User: The target is the phospholipid transport system transporter-binding protein from Moraxellaceae.

Target sequence: MSNVATLTMQNTRLHLGGVVHFDNAEKVCQDGLELLKKSPNPLIVDMQALESSSSVVIAILLRWMRAANQAQQRLCIANMPDKLRAIVRVSGLTDAFSEVD

Starting antibody Fv, with heavy (HC) and light (LC) chains each numbered sequentially: VH: DVQLQESGPSLVKPSQTLSLTCSVTGDSISKGSWSWIRKFPGNRLEYMGFVLQEDFQRYNPSLKSRISITRDTSKNQYYLDLNSVTTEDTATYYCANSGAFYWGQGTLVTVSA VL: DIVLTQSPATLSVTPGNSVSLSCRASQSVSDNLHWYQQKSHESPRLLIKYADELGSGIPSRFSGSGSGTDFTLSINSVETEDFGMYFCQQSRIQIRTFGGGTKLEIK

Predicted complex (target, then binder):
């Protein structure tokens, strides 16, 4: 299912999976912003099931990070795909994201 | 060819605010992460904090509410304000883009009565 | 806070010999560990990024290894220009932190 994104809270982690692209990005972003309001601190966004690595995903993560910061909530990333990490590094955004596990 | 240059006073009195400017050429500060780092006498380095695109800032907890890092993208400059300084704030101050591993030359600031 | 502990604090070496410098992290930093050299009156100079990637323009006698919590900077056949301070830095957990440094000096 190459055009389906999933966002589910499981085991105190927010699991981002599937394919995120410009057509579904805003809905994924808004769904995550709503989930942040009722999430643990720290919230861990787990990307093990993520099948896409693009600047669209980074944009969503930055919006979530800003919202979490305003609410004094810490947001960390688990299982960031190597391709996405490479994009983060060349974009000069490594300091935006704390990684765990 | 990216260059970062610190400017500001070299002597500040206790209880005053230390204010420094980093002027950047060869890259735009509107993107990426722009930081301040200081080196104390005795060669201890401390990462003070950064400002990121979209006005996201994060500061070293050891500095608490004393620190502010801001930017002016129209001047391609970013700034350090450190309030209520003491002699323990005497250090060489560097501006840096740590994600790209660029450092300014550093400026020594002495806090003395 | 991630604490980085560098050892030894001072290392005396005769030029031509090889040395290893240690950096230990209080918790895993994966490969997000960087090494800098700082000579007197200079800004820090990147030597190794991401545990083992040689910085631009850095001589191949420098190398890095390790992952997780234990990291090593190796200098094969130390040259006289290599004397100075060496710092590790982690970038996995904000805020970045530095080790206390190792001074490499002539024996």
């Amino acid at each position: 299912m190459s055009n389906v994104a999933t966002l589910t809270m499981q085991n105190t982690r927010l699991h981002l999976g599937g394919v995120v692209h410009f057509d579904n990005a805003e809905k994924v972003c808004q769904d995550g912003l709503e989930l942040l309001k009722k999430s643990p601190n720290p919230l861990i966004v787990d990307m093990q099931a993520l099948e896409s690595s693009s600047s669209v995903v980074i944009a969503i993560l930055l919006r979530w990070m800003r919202a979490a910061n305003q609410a004094q909530q810490r947001l960390c990333i688990a299982n960031m795909p190597d391709k996405l990490r490479a994009i983060v590094r060349v974009s000069g955004l490594t300091d935006a994201f704390s990684e765990v596990d | 060819d990216v260059q970062l240059q610190e400017s500001g006073p070299s002597l500040v009195k206790p209880s005053q605010t230390l204010s420094l400017t980093c002027s950047v050429t060869g890259d735009s500060i509107s993107k990426g992460s722009w930081s301040w780092i200081r080196k104390f006498p005795g060669n201890r380095l401390e990462y003070m904090g950064f400002v990121l695109q979209e006005d996201f800032q994060r500061y070293n907890p050891s500095l608490k509410s004393r620190i502010s890092i801001t930017r002016d993208t129209s001047k391609n400059q970013y700034y350090l304000d450190l309030n209520s300084v003491t002699t323990e704030d005497t250090a060489t101050y560097y501006c840096a883009n740590s994600g790209a591993f660029y450092w300014g030359q550093g400026t020594l600031v002495t806090v003395s009565a | 806070d991630i604490v980085l502990t560098q050892s030894p604090a001072t290392l005396s070496v005769t030029p031509g010999n090889s040395v290893s410098l240690s950096c230990r992290a209080s918790q895993s930093v994966s490969d997000n560990l960087h090494w800098y050299q700082q000579k007197s009156h200079e800004s820090p100079r990147l030597l190794i990024k991401y545990a083992d990637e040689l910085g631009s323009g850095i001589p191949s006698r420098f190398s890095g290894s390790g992952s997780g919590t234990d990291f090593t900077l190796s200098i094969n056949s130390v040259e006289t220009e290599d004397f100075g301070m060496y710092f590790c830095q982690q970038s996995r957990i904000q805020i970045r932190t530095f080790g206390g440094g190792t001074k490499l000096e002539i024996k």

Reply: All structures and effects discussed here are computed predictions, and none has been confirmed by experiment.

User: The first step combines HC R58Y with LC D31S, Y50M and R96M. What happens?

Reply: HC R58 grazes target M65 and N69. LC D31 forms a salt bridge with target R89, against which LC Y50 rests. LC R96 hydrogen-bonds to target T94 and pairs with D95. The mutations are predicted to diminish binding sharply, and no reliable pose emerges. Removing the charge pairs is a plausible cause, but no single mutation can be blamed.

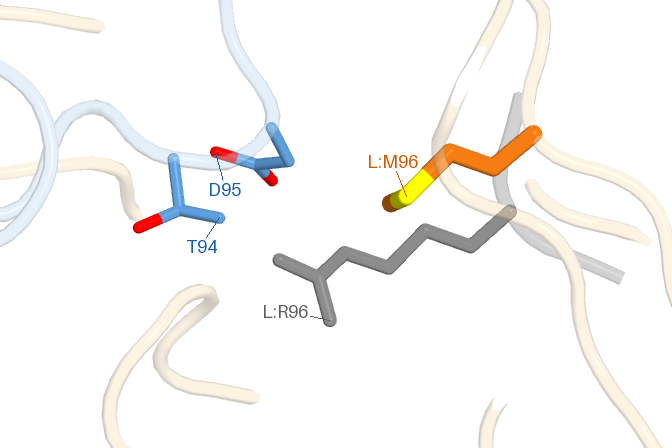
LC R96M near target T94 and D95, with the old side chain gray, the new one orange and target residues blue. These views use one predicted model apiece and draw its polar contacts as dashes; the text follows the consensus of the predictions, so the two can differ.

User: What about HC S33D alone?

Reply: HC S33, in CDR-H1, touches target D95 and hydrogen-bonds to it. The predicted loss is large. The antibody cannot be placed with confidence, probably because a negative carboxylate replaces a hydrogen-bond donor beside an acidic residue.

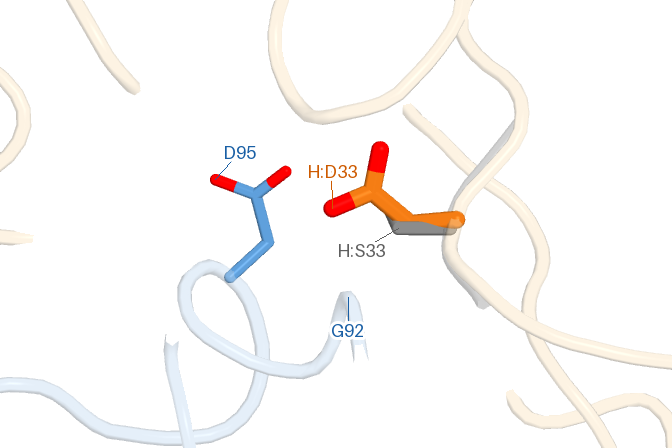
HC S33D laid onto the earlier pose, with target G92 and D95.

User: How does HC F50I fare?

Reply: HC F50, in CDR-H2, lies against target D95. Predicted affinity increases, and this becomes the reference. Isoleucine keeps the contact, while HC R58 gains hydrogen bonds to the backbone of target D95 and A96, and the HC E54 backbone bonds to target R66. In this setting, the smaller side chain may let the loop settle differently.

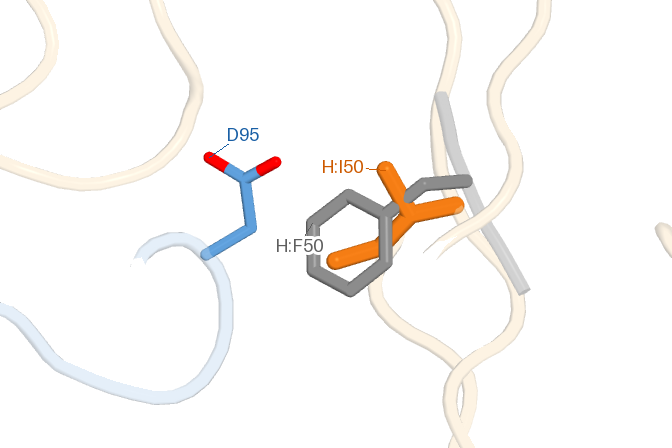
HC F50I beside target D95.

User: And HC Q57S?

Reply: HC Q57, also in CDR-H2, hydrogen-bonds to target N69 through its backbone. Predicted binding is essentially unchanged, so the reference stays. Serine makes the same bond, which suggests that the side chain matters little.

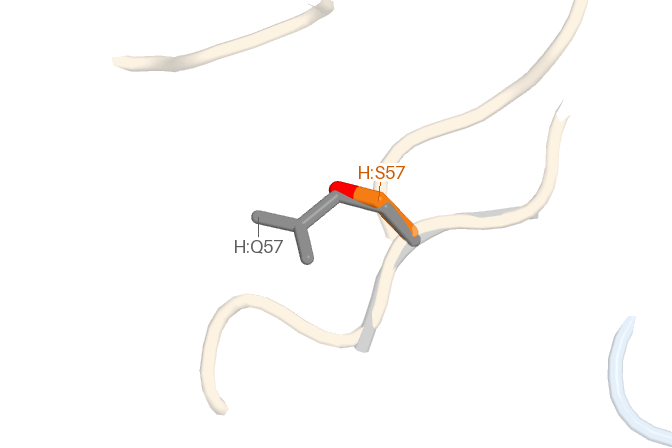
HC Q57S, with no target residue close enough to draw.

User: Suppose HC S33Y and L52M come with LC S91Y and R92N.

Reply: HC S33 bonds to target G92 and D95, and HC L52 touches target A96. In CDR-L3, LC S91 skims target T94, while LC R92 shares a backbone hydrogen bond with target E99 and a salt bridge with D101, though it sits near the like-charged R85. This is expected to be a much weaker binder, with no dependable pose. Crowding by the tyrosines and the lost positive charge could both contribute.

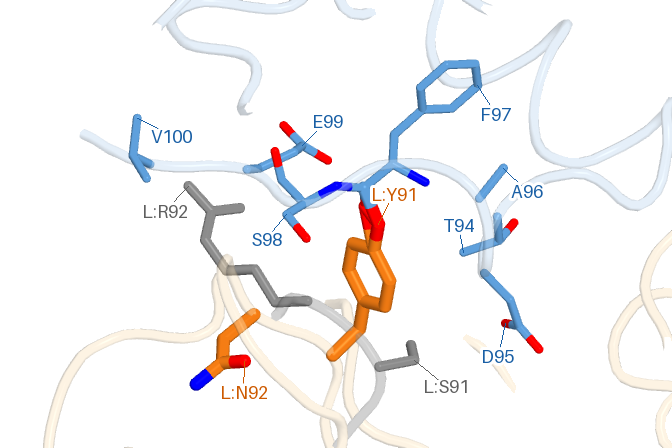
LC R92N and S91Y with target residues T94 through V100.

User: What if HC Q57S is paired with LC N32G?

Reply: HC Q57 has its backbone bond to target N69, and LC N32, in CDR-L1, hydrogen-bonds to target R89. The pair is predicted to boost binding, and both enter the reference. HC S57 keeps its bond, while LC G32 has no lasting contact. Elsewhere, HC F56 reaches target A96 and LC R92 gains a salt bridge with target E99. Since Q57S alone is neutral, N32G is implicated, by itself or in combination. Glycine may give neighboring loops room to adjust.

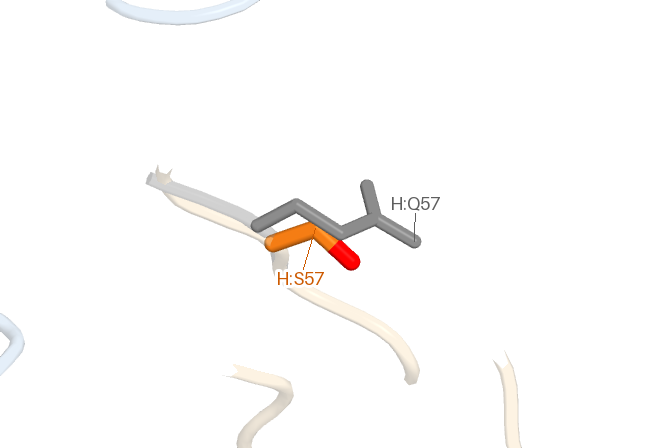
HC Q57S in the paired variant, with no target residue near enough to show.

User: Next is HC F56T with LC Y50N, Q94E and R96Y.

Reply: HC F56 nestles against target M65, R66, N69 and A96, and LC Y50 against target R89. LC Q94 bonds to target T94, F97 and S98 and touches D95, the salt-bridge partner of LC R96. Predicted affinity decreases steeply, leaving the pose uncertain. Likely factors are the lost aromatic packing and a more negative environment around target D95.

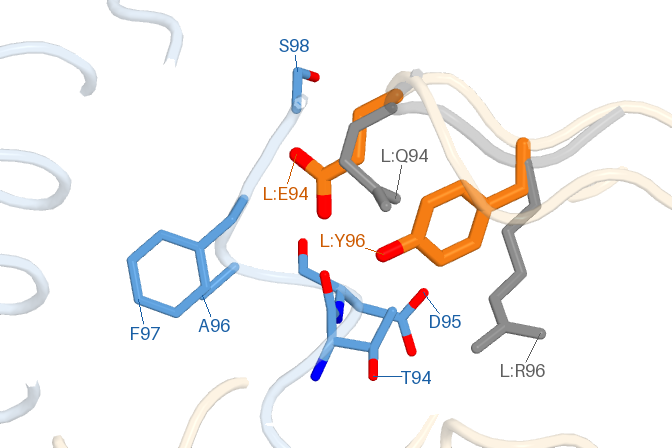
LC Q94E and R96Y laid onto the earlier pose, with target T94 through S98.

User: What does HC G32S do?

Reply: HC G32, in CDR-H1, only brushes target S91 and G92. The predicted effect is neutral, and the mutation is not kept. Serine finds no stable partner. HC S33 loses its bonds to target G92 and D95, while HC Q53 and D55 engage target R66, so the shifts may cancel.

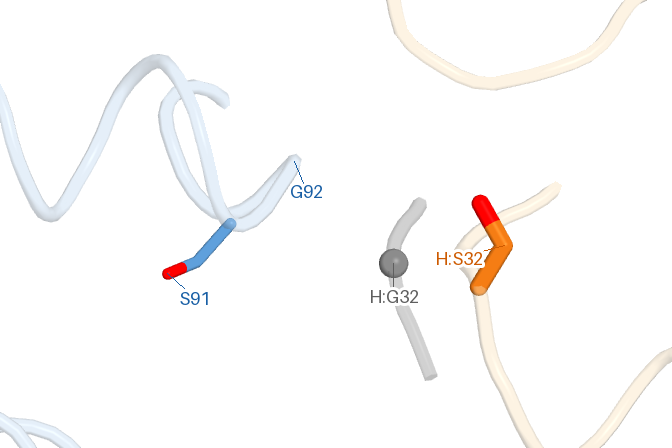
HC G32S near target S91 and G92.

User: How about HC F56L and R58N with LC R92N and I93Q?

Reply: HC F56 covers the target patch around M65, and HC R58 bonds to the backbone of target D95 and A96. LC R92 pairs with target E99 and D101, while LC I93 lightly contacts target R74 and S98 through V100. The result is a large predicted loss, without a trustworthy pose. Removing both arginines and an aromatic ring may strip away too much, though the individual effects cannot be separated.

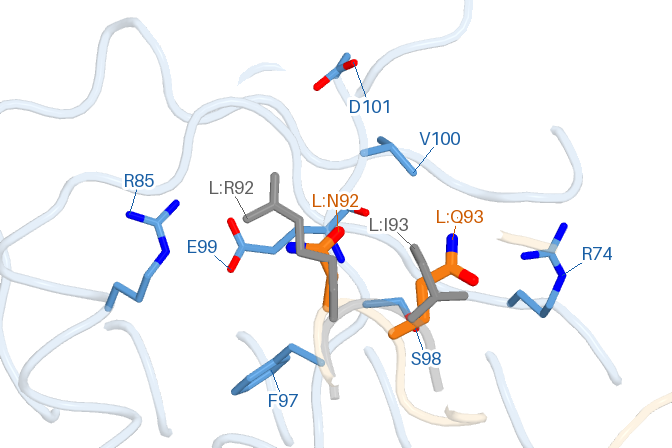
LC R92N and I93Q with target R74, R85 and F97 through D101.

User: And HC G32S together with LC Q94S?

Reply: HC G32 grazes target S91 and G92. LC Q94 bonds to the backbone of target T94 and F97, touches D95 and uses its own backbone to bond to S98. The predicted effect is negative, so the reference holds. LC S94 retains only the S98 bond, HC S32 makes no steady contact, and HC S33 again loses its bonds. Here, serine seems too short to replace glutamine's contacts.

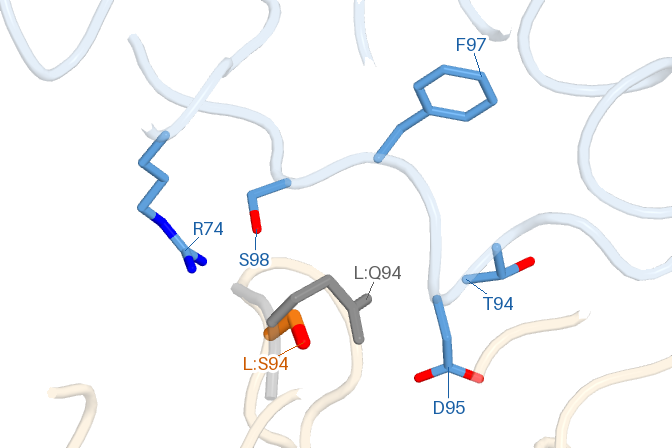
LC Q94S with target R74, T94, D95, F97 and S98.

User: What follows from HC S33N plus LC D31E?

Reply: HC S33 bonds to target G92 and D95, and LC D31 pairs with target R89. These mutations are predicted to diminish binding greatly. HC N33 bonds to the G92 backbone but no longer to D95. LC E31 loses the salt bridge, although LC E53 picks up R89. Both replacements are modestly larger, suggesting that geometry matters as well as polarity at one or both sites.

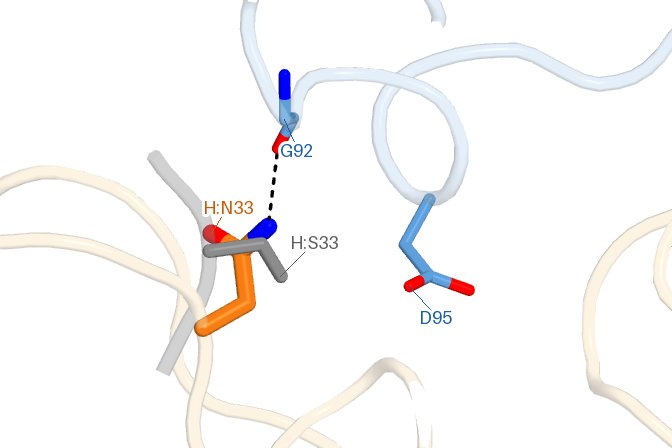
HC S33N beside target G92 and D95.

User: What is the effect of HC R58K?

Reply: HC R58 hydrogen-bonds to the backbone of target D95 and A96. Predicted affinity decreases. Lysine keeps only the A96 bond, and HC F56 loses its contact with A96, although HC S98 gains contact with target G92. The charge is the same, so arginine's branched head probably matters because it can span neighboring carbonyls.

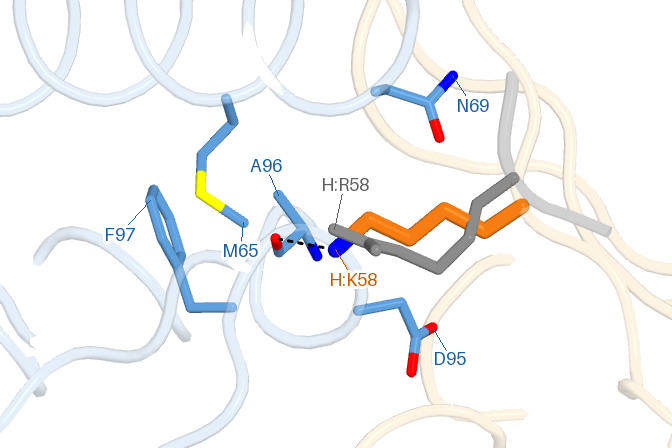
HC R58K with target M65, N69, D95, A96 and F97.

User: Consider LC D31E with LC R96Q.

Reply: LC D31 and R96 form salt bridges with target R89 and D95, respectively. The variant is expected to be a weaker binder and is set aside. LC E31 again has no stable contact, and LC Q96 touches D95 without balancing its charge. The missing salt bridges likely outweigh new contacts, such as a bond from LC Y50 to target T94.

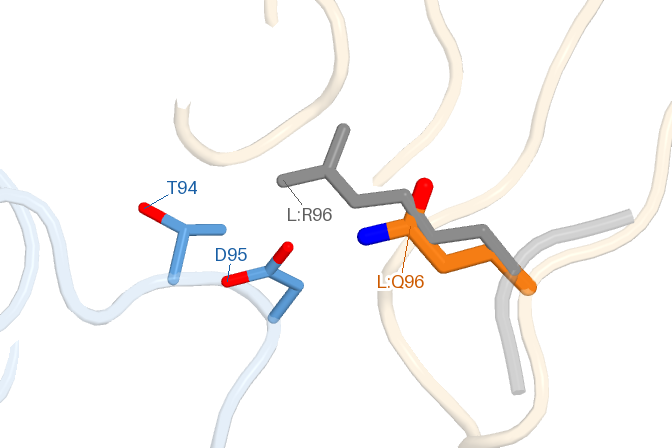
LC R96Q near target T94 and D95.

User: What about HC G32S, I50F and Q53S with LC Q94S?

Reply: HC G32 skims target S91 and G92, HC I50 touches target D95, and HC Q53 rests on target L93. LC Q94 bonds to target T94, F97 and S98. This step brings a predicted gain and becomes the reference.

HC S32 now lies against target G92, the restored HC F50 covers target D95 and A96, and HC S53 has no steady contact. LC S94 bonds to target S98 and the D95 backbone. Framework HC Y47 also bonds to D95, and HC D55 pairs with target R66, though HC R58 loses its D95 bond. G32S with Q94S gives a predicted loss on the same reference, so adding I50F and Q53S reverses the effect, perhaps by reseating CDR-H2. The preference at HC 50 may likewise depend on its neighbors.

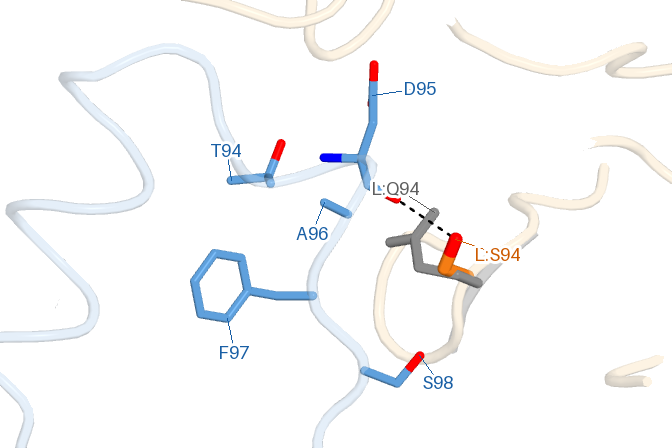
LC Q94S with target T94 through S98.

User: And HC G99N?

Reply: HC G99, in CDR-H3, bonds to target D95 through its backbone. Predicted affinity stays about level, and the reference is retained. Asparagine only grazes target R89 and T94. LC R96 loses its bond to T94, while LC I93 gains contact with target S98. The contacts do not clearly explain why the lost bonds are tolerated.

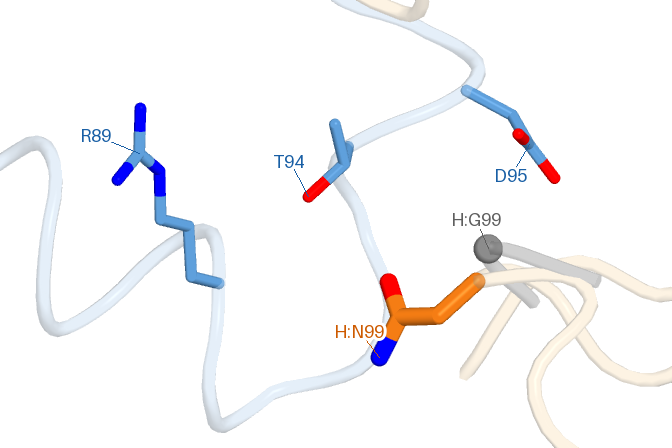
HC G99N near target R89, T94 and D95.

User: Which design is best overall, and what does this target want?

Reply: The best carries HC G32S, Q53S and Q57S with LC N32G and Q94S, and HC 50 is back to phenylalanine. It is expected to be a much stronger binder than the start, and its interface is modelled confidently.

Final sequence: VH: DVQLQESGPSLVKPSQTLSLTCSVTGDSISKSSWSWIRKFPGNRLEYMGFVLSEDFSRYNPSLKSRISITRDTSKNQYYLDLNSVTTEDTATYYCANSGAFYWGQGTLVTVSA VL: DIVLTQSPATLSVTPGNSVSLSCRASQSVSDGLHWYQQKSHESPRLLIKYADELGSGIPSRFSGSGSGTDFTLSINSVETEDFGMYFCQQSRISIRTFGGGTKLEIK

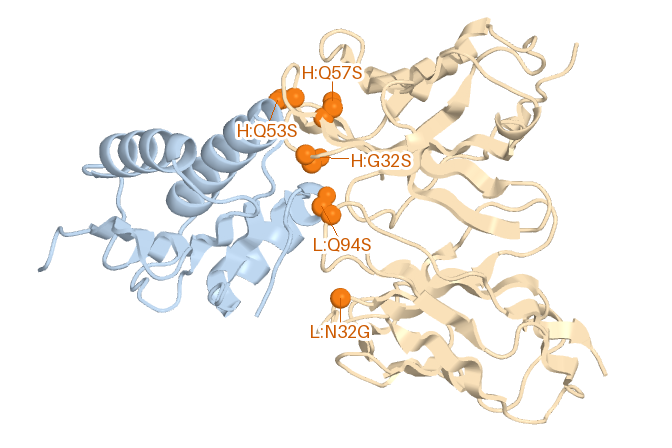
The whole final complex, with the target pale blue, the binder pale orange and side chains that differ from the start as orange spheres.

The predictions favor surrounding target D95 with a small hydroxyl at HC S33, another donor at HC Y47, a hydrophobic side chain at HC 50 and a positive charge at LC R96. They also favor arginine over lysine at HC 58, facing the target backbone.

Around this center, the favored design matches charges: LC D31 with target R89, LC R92 with target E99 and D101, and HC D55 with target R66. Aromatic HC F56 covers target M65, R66, N69 and A96, and LC Y50 lies against target R89. Support for these positions comes from contacts and combined mutations, so their separate contributions are uncertain.

The predictions argue against an acidic or larger residue at HC 33, removing the interface arginines, or lengthening LC D31. Small residues at HC 32 and LC 94 are best judged in combination, since their predicted effect depends on the surrounding loops.